# Tuning a nanobody against a RelE/ParE toxin

The target was a RelE/ParE family toxin from a type II toxin-antitoxin system of the Chryseobacterium group. Its site spanned strands, helices and loops, mixing aromatic and aliphatic side chains with charges of both signs.

Target sequence: MLYFKVMKIEITPEFQAKLKRQIIYISQDKPLAAKNLSKLIYSEIRKNGNMAFKHKISKFFRSDQIRELIVKGSSIIYEIVRSENKIVVFGFHKWEEELRE

Starting nanobody: EVQLVESGGGLVQAGDSLRLSCTASGRTSHILNEAWFRQAPGKEREFVSVINLRSGKTDYADSVRGRFSISADSAKNTVYLQMNSLKPEDTAVYYCAVSFDPVAPKKKRVPEYDHWGQGTQVTVSS

Every structure and binding outcome here was computationally predicted, not measured. At each step, a script mutated the incumbent, the best design so far. Numbering runs sequentially along each chain rather than by an antibody scheme, and CDR1 to CDR3 are the nanobody's binding loops.

## Step 1: L32A and R109S

With L32A in CDR1 and R109S in CDR3, the design was superior by the score and became the incumbent. Leucine had rested against target F60 and F61, whereas alanine reached only F61. Position 109 made no lasting contact either way.

CDR3 also shifted: P102 traded target H93 for F61, V103 gained target W95, and D101 exchanged its salt bridge to target K18 for a hydrogen bond to H93. The smaller alanine may have made room, but neither mutation was tested alone.

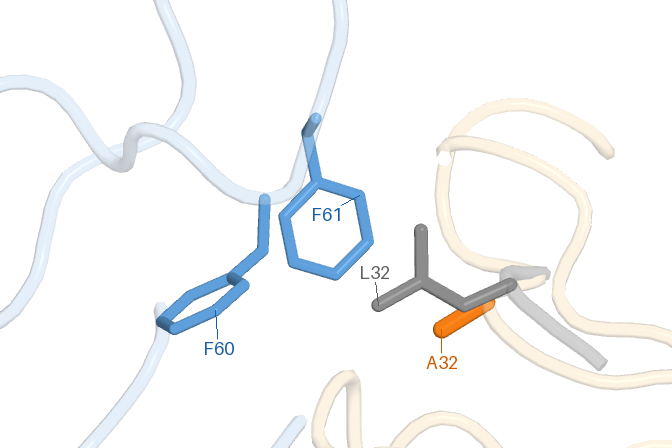
L32A beside target F60 and F61, with the old side chain gray, the new one orange and target residues blue. Here and below, any dashes link polar atoms that lie close in one sampled model; only those that persist from model to model count as bonds in the text.

## Step 2: F100T and D114E

The CDR3 pair F100T and D114E was inferior by the score and was dropped. Threonine kept target F90 and hydrogen-bonded to K18, while glutamate preserved the salt bridge to that lysine. Both positions stopped packing against target E14, a loss the new polar contacts apparently did not repay.

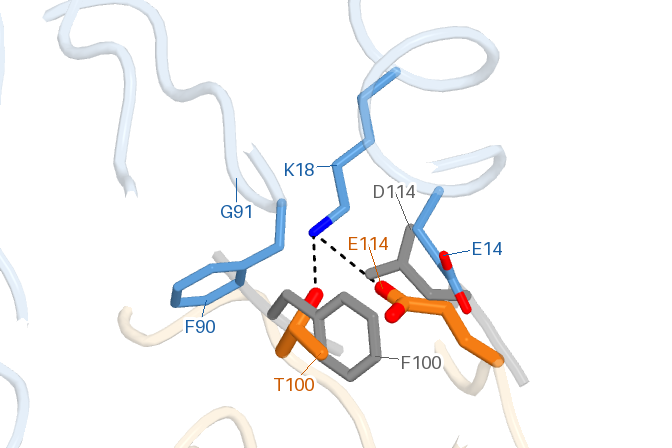
F100T and D114E with target E14, K18, F90 and G91.

## Step 3: R27Y and I31V

Combining R27Y and I31V in CDR1 gave a far inferior score. Arginine had formed a salt bridge with target E10 and lain against V88, while isoleucine had only grazed target F61. The variant could not be placed reliably, so blaming the lost charge is plausible but speculative.

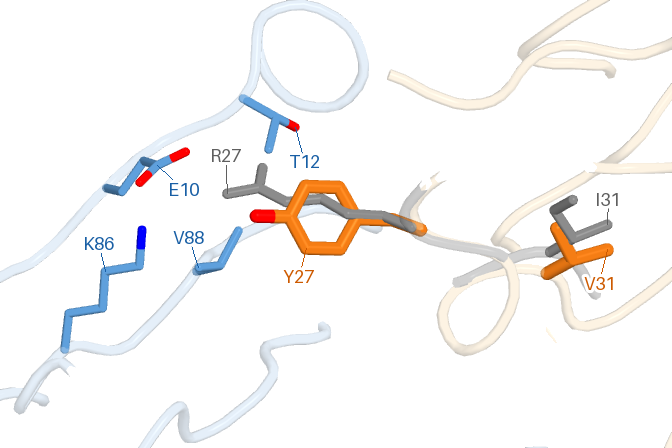
R27Y and I31V with target E10, T12, K86 and V88.

## Step 4: V103I and P111K

V103I and P111K, both in CDR3, left the score about level, and the incumbent stayed. Isoleucine retained target H93 and W95, reached F60 and added a backbone hydrogen bond to H93. Lysine replaced proline's packing against target R21 with a backbone hydrogen bond. Extra contacts brought no net benefit.

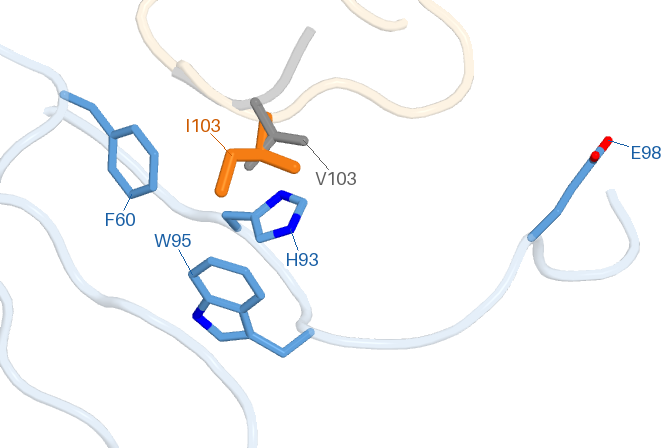
V103I among target F60, H93, W95 and E98.

## Step 5: H30T

On its own, H30T in CDR1 was far inferior by the score. Histidine had hydrogen-bonded to target E79 and packed against both E79 and F90; threonine kept only F90. Binder E112 also lost its backbone hydrogen bond to target K18. Threonine can donate a hydrogen bond, but was probably too short to reach the glutamate.

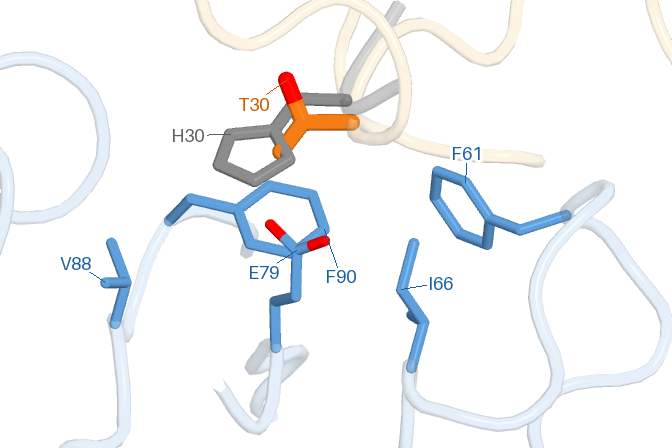
H30T facing target F61, I66, E79, V88 and F90.

## Step 6: R54G and F100Y

R54G in CDR2 with F100Y in CDR3 proved inferior by the score. Arginine had lain against target F60 and F61 and hydrogen-bonded to the F61 backbone. Glycine hardly engaged that loop, although binder N52 picked up contacts with it. Tyrosine kept phenylalanine's contacts with target E14 and F90, but packing against target V88, W95 and R21 disappeared elsewhere. Either mutation could have contributed.

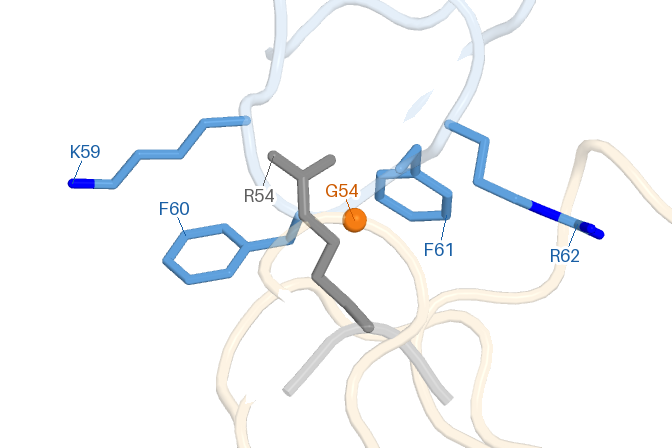
R54G beside target K59, F60, F61 and R62.

## Step 7: R54D

Reversing the CDR2 charge with R54D made little difference to the score and was not kept. Aspartate still packed against target F60, giving up F61 for a salt bridge and backbone hydrogen bond to R62. This loop seemed to accept either charge, each engaging it differently.

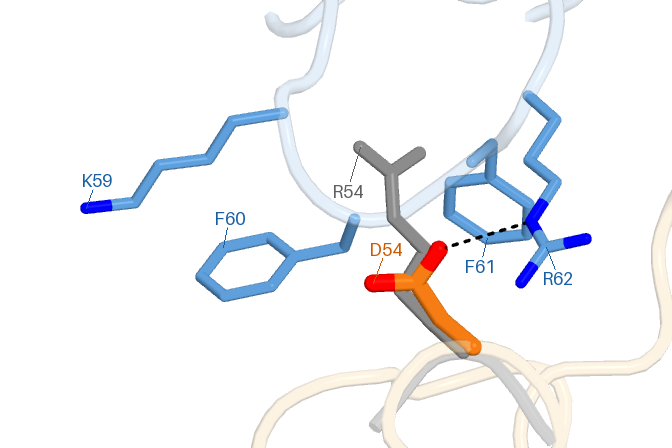
R54D beside target K59, F60, F61 and R62.

## Step 8: S29D and S99N

S29D in CDR1 and S99N in CDR3 yielded an inferior score. Both stayed at the margins, position 29 near target F61 and I66, and position 99 near target K18. Aspartate no longer brushed target E79, perhaps through charge repulsion. Binder A32 lost target F61 while binder V103 gained target F60, leaving the cause unclear.

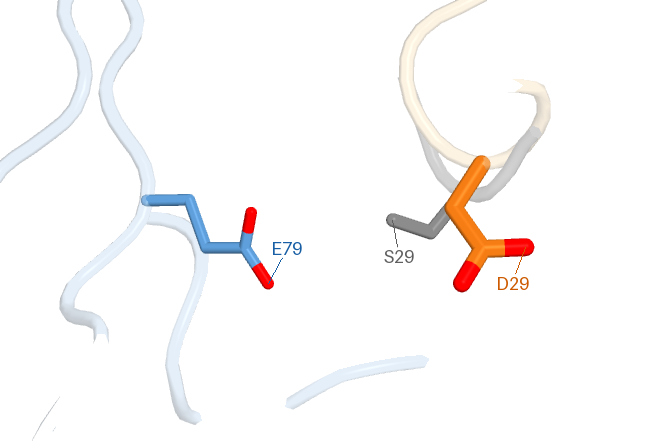
S29D near target E79.

## Step 9: H115Y

By the score, H115Y at the end of CDR3 was inferior to the incumbent. Both rings packed against target E14 and hydrogen-bonded to it, so the contacts did not explain the difference.

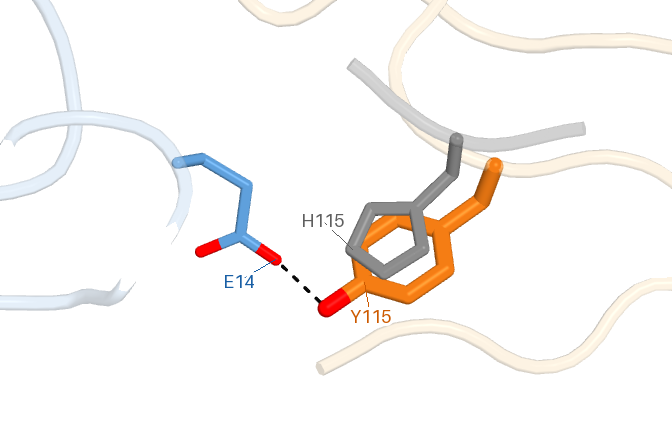
H115Y next to target E14.

## Step 10: P102L

The CDR3 mutation P102L was far inferior by the score. Proline had nestled against target F60, F61 and I77; with leucine, no dependable binding arrangement emerged. Hydrophobicity alone was apparently insufficient, and proline's compact ring or its restraint on the backbone may have mattered.

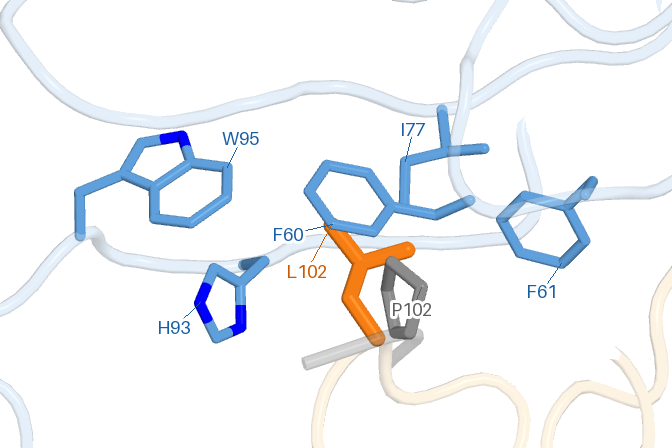
P102L among target F60, F61, I77, H93 and W95.

## Step 11: D114Y

Introducing D114Y into CDR3 produced an inferior score. Aspartate had packed against target E14 and formed a salt bridge with K18. Tyrosine instead lay against target A17 and K18 and hydrogen-bonded to R21. Binder D101 and E112 took over pairing with the lysine, but D101 lost its hydrogen bond to target H93 and binder V103 left target W95. The small acid may have positioned the loop better.

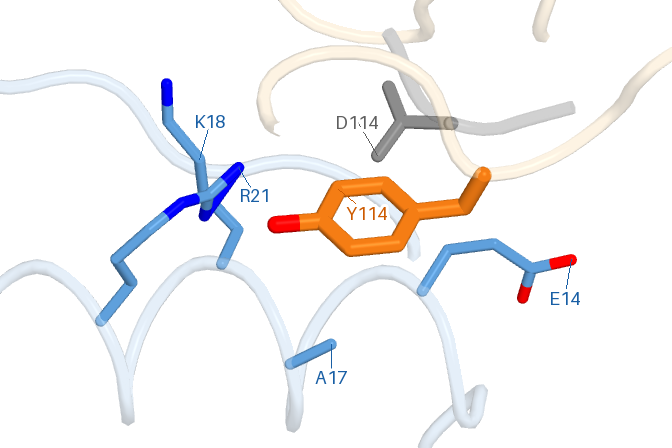
D114Y with target E14, A17, K18 and R21.

## Step 12: H30Y

H30Y in CDR1 was superior by the score and joined the incumbent. Tyrosine preserved the hydrogen bond to target E79 and the packing against E79 and F90, and it took over target V88 from binder R27. Binder S99 also gained a hydrogen bond to target K18. The larger ring probably covered more of the hydrophobic strand surface while still offering the glutamate a donor.

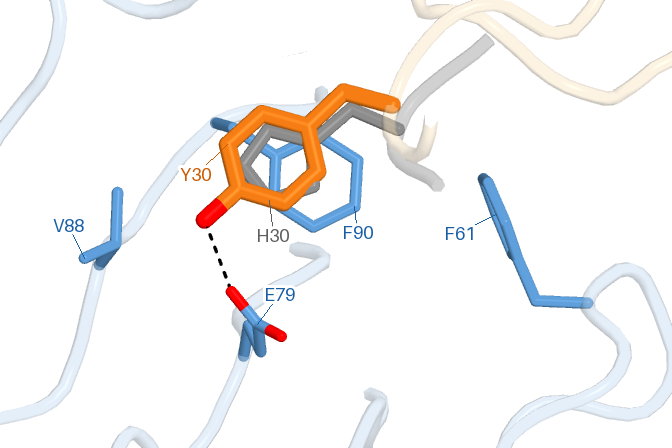
H30Y facing target F61, E79, V88 and F90.

## Step 13: P111D and E112A

Together, the CDR3 neighbors P111D and E112A were inferior by the score. Aspartate replaced proline's packing against target R21 with a backbone hydrogen bond, forming no salt bridge despite the opposite charges. Alanine kept the backbone hydrogen bond to target K18. Losing proline's rigidity or glutamate's charge near these basic residues could have been responsible.

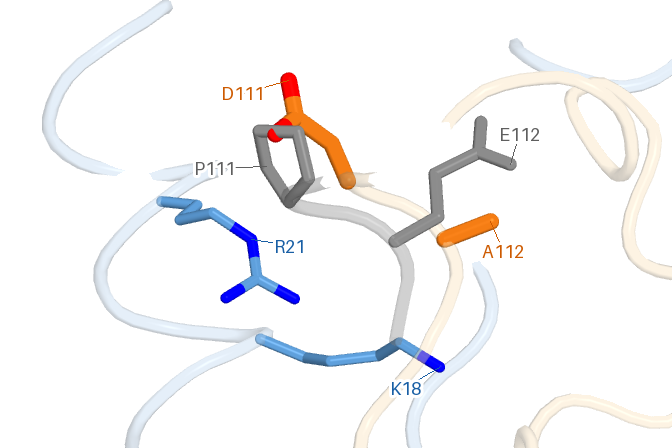
P111D and E112A beside target K18 and R21.

## Step 14: R27V and Y30W

An inferior score followed R27V and Y30W in CDR1. Valine lost arginine's salt bridge to target E10 and found no stable partner. Tryptophan retained target V88, F90 and the hydrogen bond to E79, but packed against T12 instead of E79. This comparison could not separate the two effects.

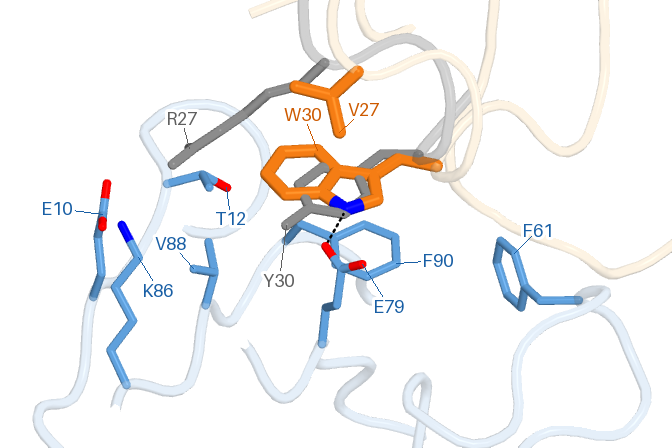
R27V and Y30W with target E10, T12, F61, E79, K86, V88 and F90.

## Step 15: L53P and P102G

The variant carrying L53P in CDR2 and P102G in CDR3 was inferior by the score. Position 53 lost only a glancing contact with target R62. Glycine gave up proline's packing against target F60, F61 and I77, and neighboring binder D101 swapped its hydrogen bond to target H93 for a salt bridge to K18. A looser CDR3 is a reasonable explanation, though the new proline could also have strained CDR2.

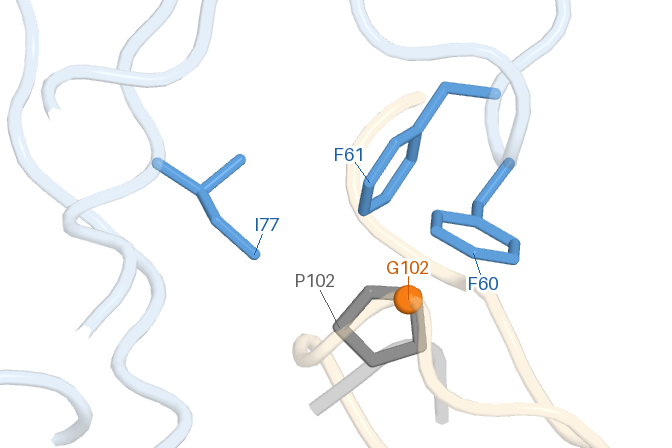
P102G near target F60, F61 and I77.

## Step 16: Y30W

Y30W alone was inferior to the incumbent by the score. Tryptophan again shifted its packing from target E79 to T12. Binder R27 switched its salt bridge from target E10 to E79, and binder S99 lost its hydrogen bond to target K18. The bulkier ring may have displaced its neighbors, so the result of step 14 need not have come from R27V.

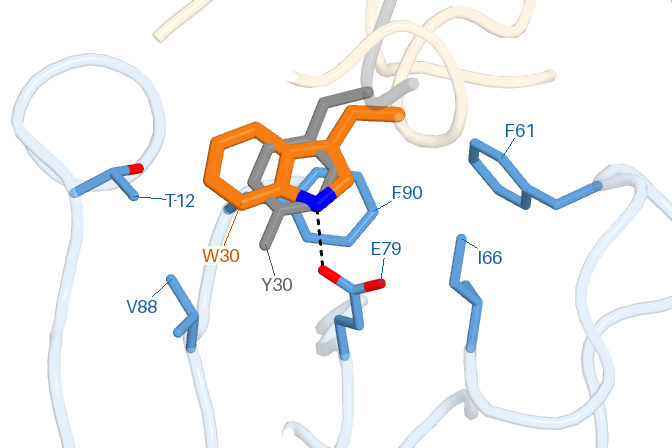
Y30W facing target T12, F61, I66, E79, V88 and F90.

## Step 17: S29R and D101S

S29R in CDR1 and D101S in CDR3 gave a superior score, and both were kept. Where S29 had only skimmed target F61, arginine packed against target E79 and formed a salt bridge with it. S101 exchanged aspartate's contacts with target H93 for packing against K18 and a hydrogen bond to the F92 backbone.

Binder R54 gained packing against target R62, while binder P102 lost target F61 and I77. The new charge pair and backbone bond may have outweighed such losses, but their separate contributions were untested.

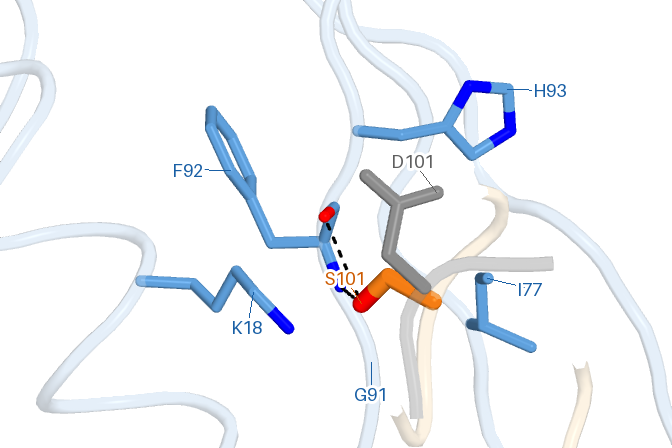
D101S among target K18, I77, G91, F92 and H93.

## Step 18: S99F and P105L

With S99F and P105L in CDR3, the design was far inferior by the score and was discarded. Phenylalanine lay against target K18 but could not replace serine's hydrogen bond. Leucine lost proline's contacts with target L99 and R100. Binder P111 also left target R21, and binder R54 lost its bond to the target F61 backbone, suggesting a wider disturbance.

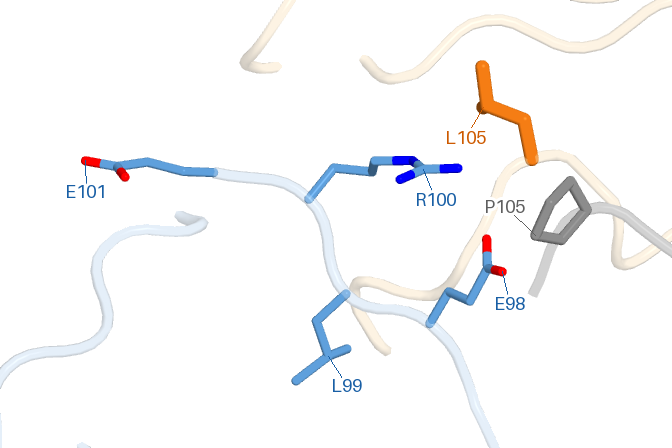
P105L near target E98, L99, R100 and E101.

## The resulting design

The best design came from step 17 and carried S29R, H30Y, L32A, D101S and R109S. It was far superior to the start by the score, and its interface was predicted with confidence.

Final sequence: EVQLVESGGGLVQAGDSLRLSCTASGRTRYIANEAWFRQAPGKEREFVSVINLRSGKTDYADSVRGRFSISADSAKNTVYLQMNSLKPEDTAVYYCAVSFSPVAPKKKSVPEYDHWGQGTQVTVSS

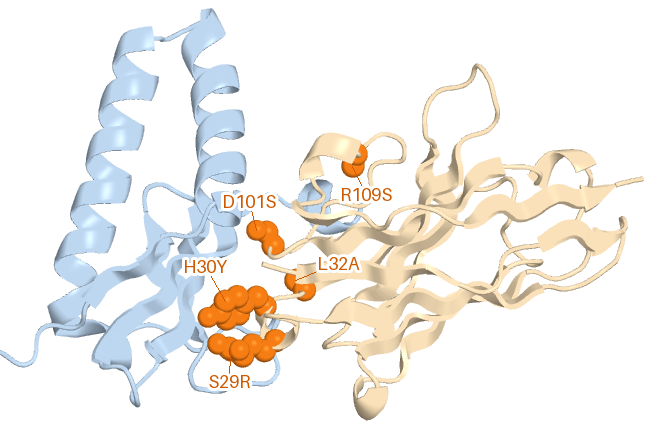
The final complex, with the target pale blue, the binder pale orange and side chains that differ from the start as orange spheres.

## What this target wants from a binder

In CDR1, the predictions favored a hydrogen-bonding ring at position 30 against target E79, V88 and F90. Tyrosine did best, with threonine apparently too short and tryptophan too bulky. Arginines at 27 and 29 paired with target E10 and E79, and a small alanine at 32 met target F61, although none of these three positions was tested alone. In CDR2, position 54 engaged the target loop around F60 about equally well as arginine or aspartate.

In CDR3, the predictions favored proline at 102 beside target F60, aspartate at 114 for target K18 and histidine at 115 for target E14. Paired mutations gave weaker support for phenylalanine at 100 against target F90, small hydrogen-bonding serines at 99 and 101, and prolines at 105 and 111 against target L99 and R21, respectively.

By these predictions, a designer should avoid removing the ring at 30, replacing P102 or assuming that a larger side chain will help. Added bulk paid off most clearly where it extended the packing and preserved the polar contact already there.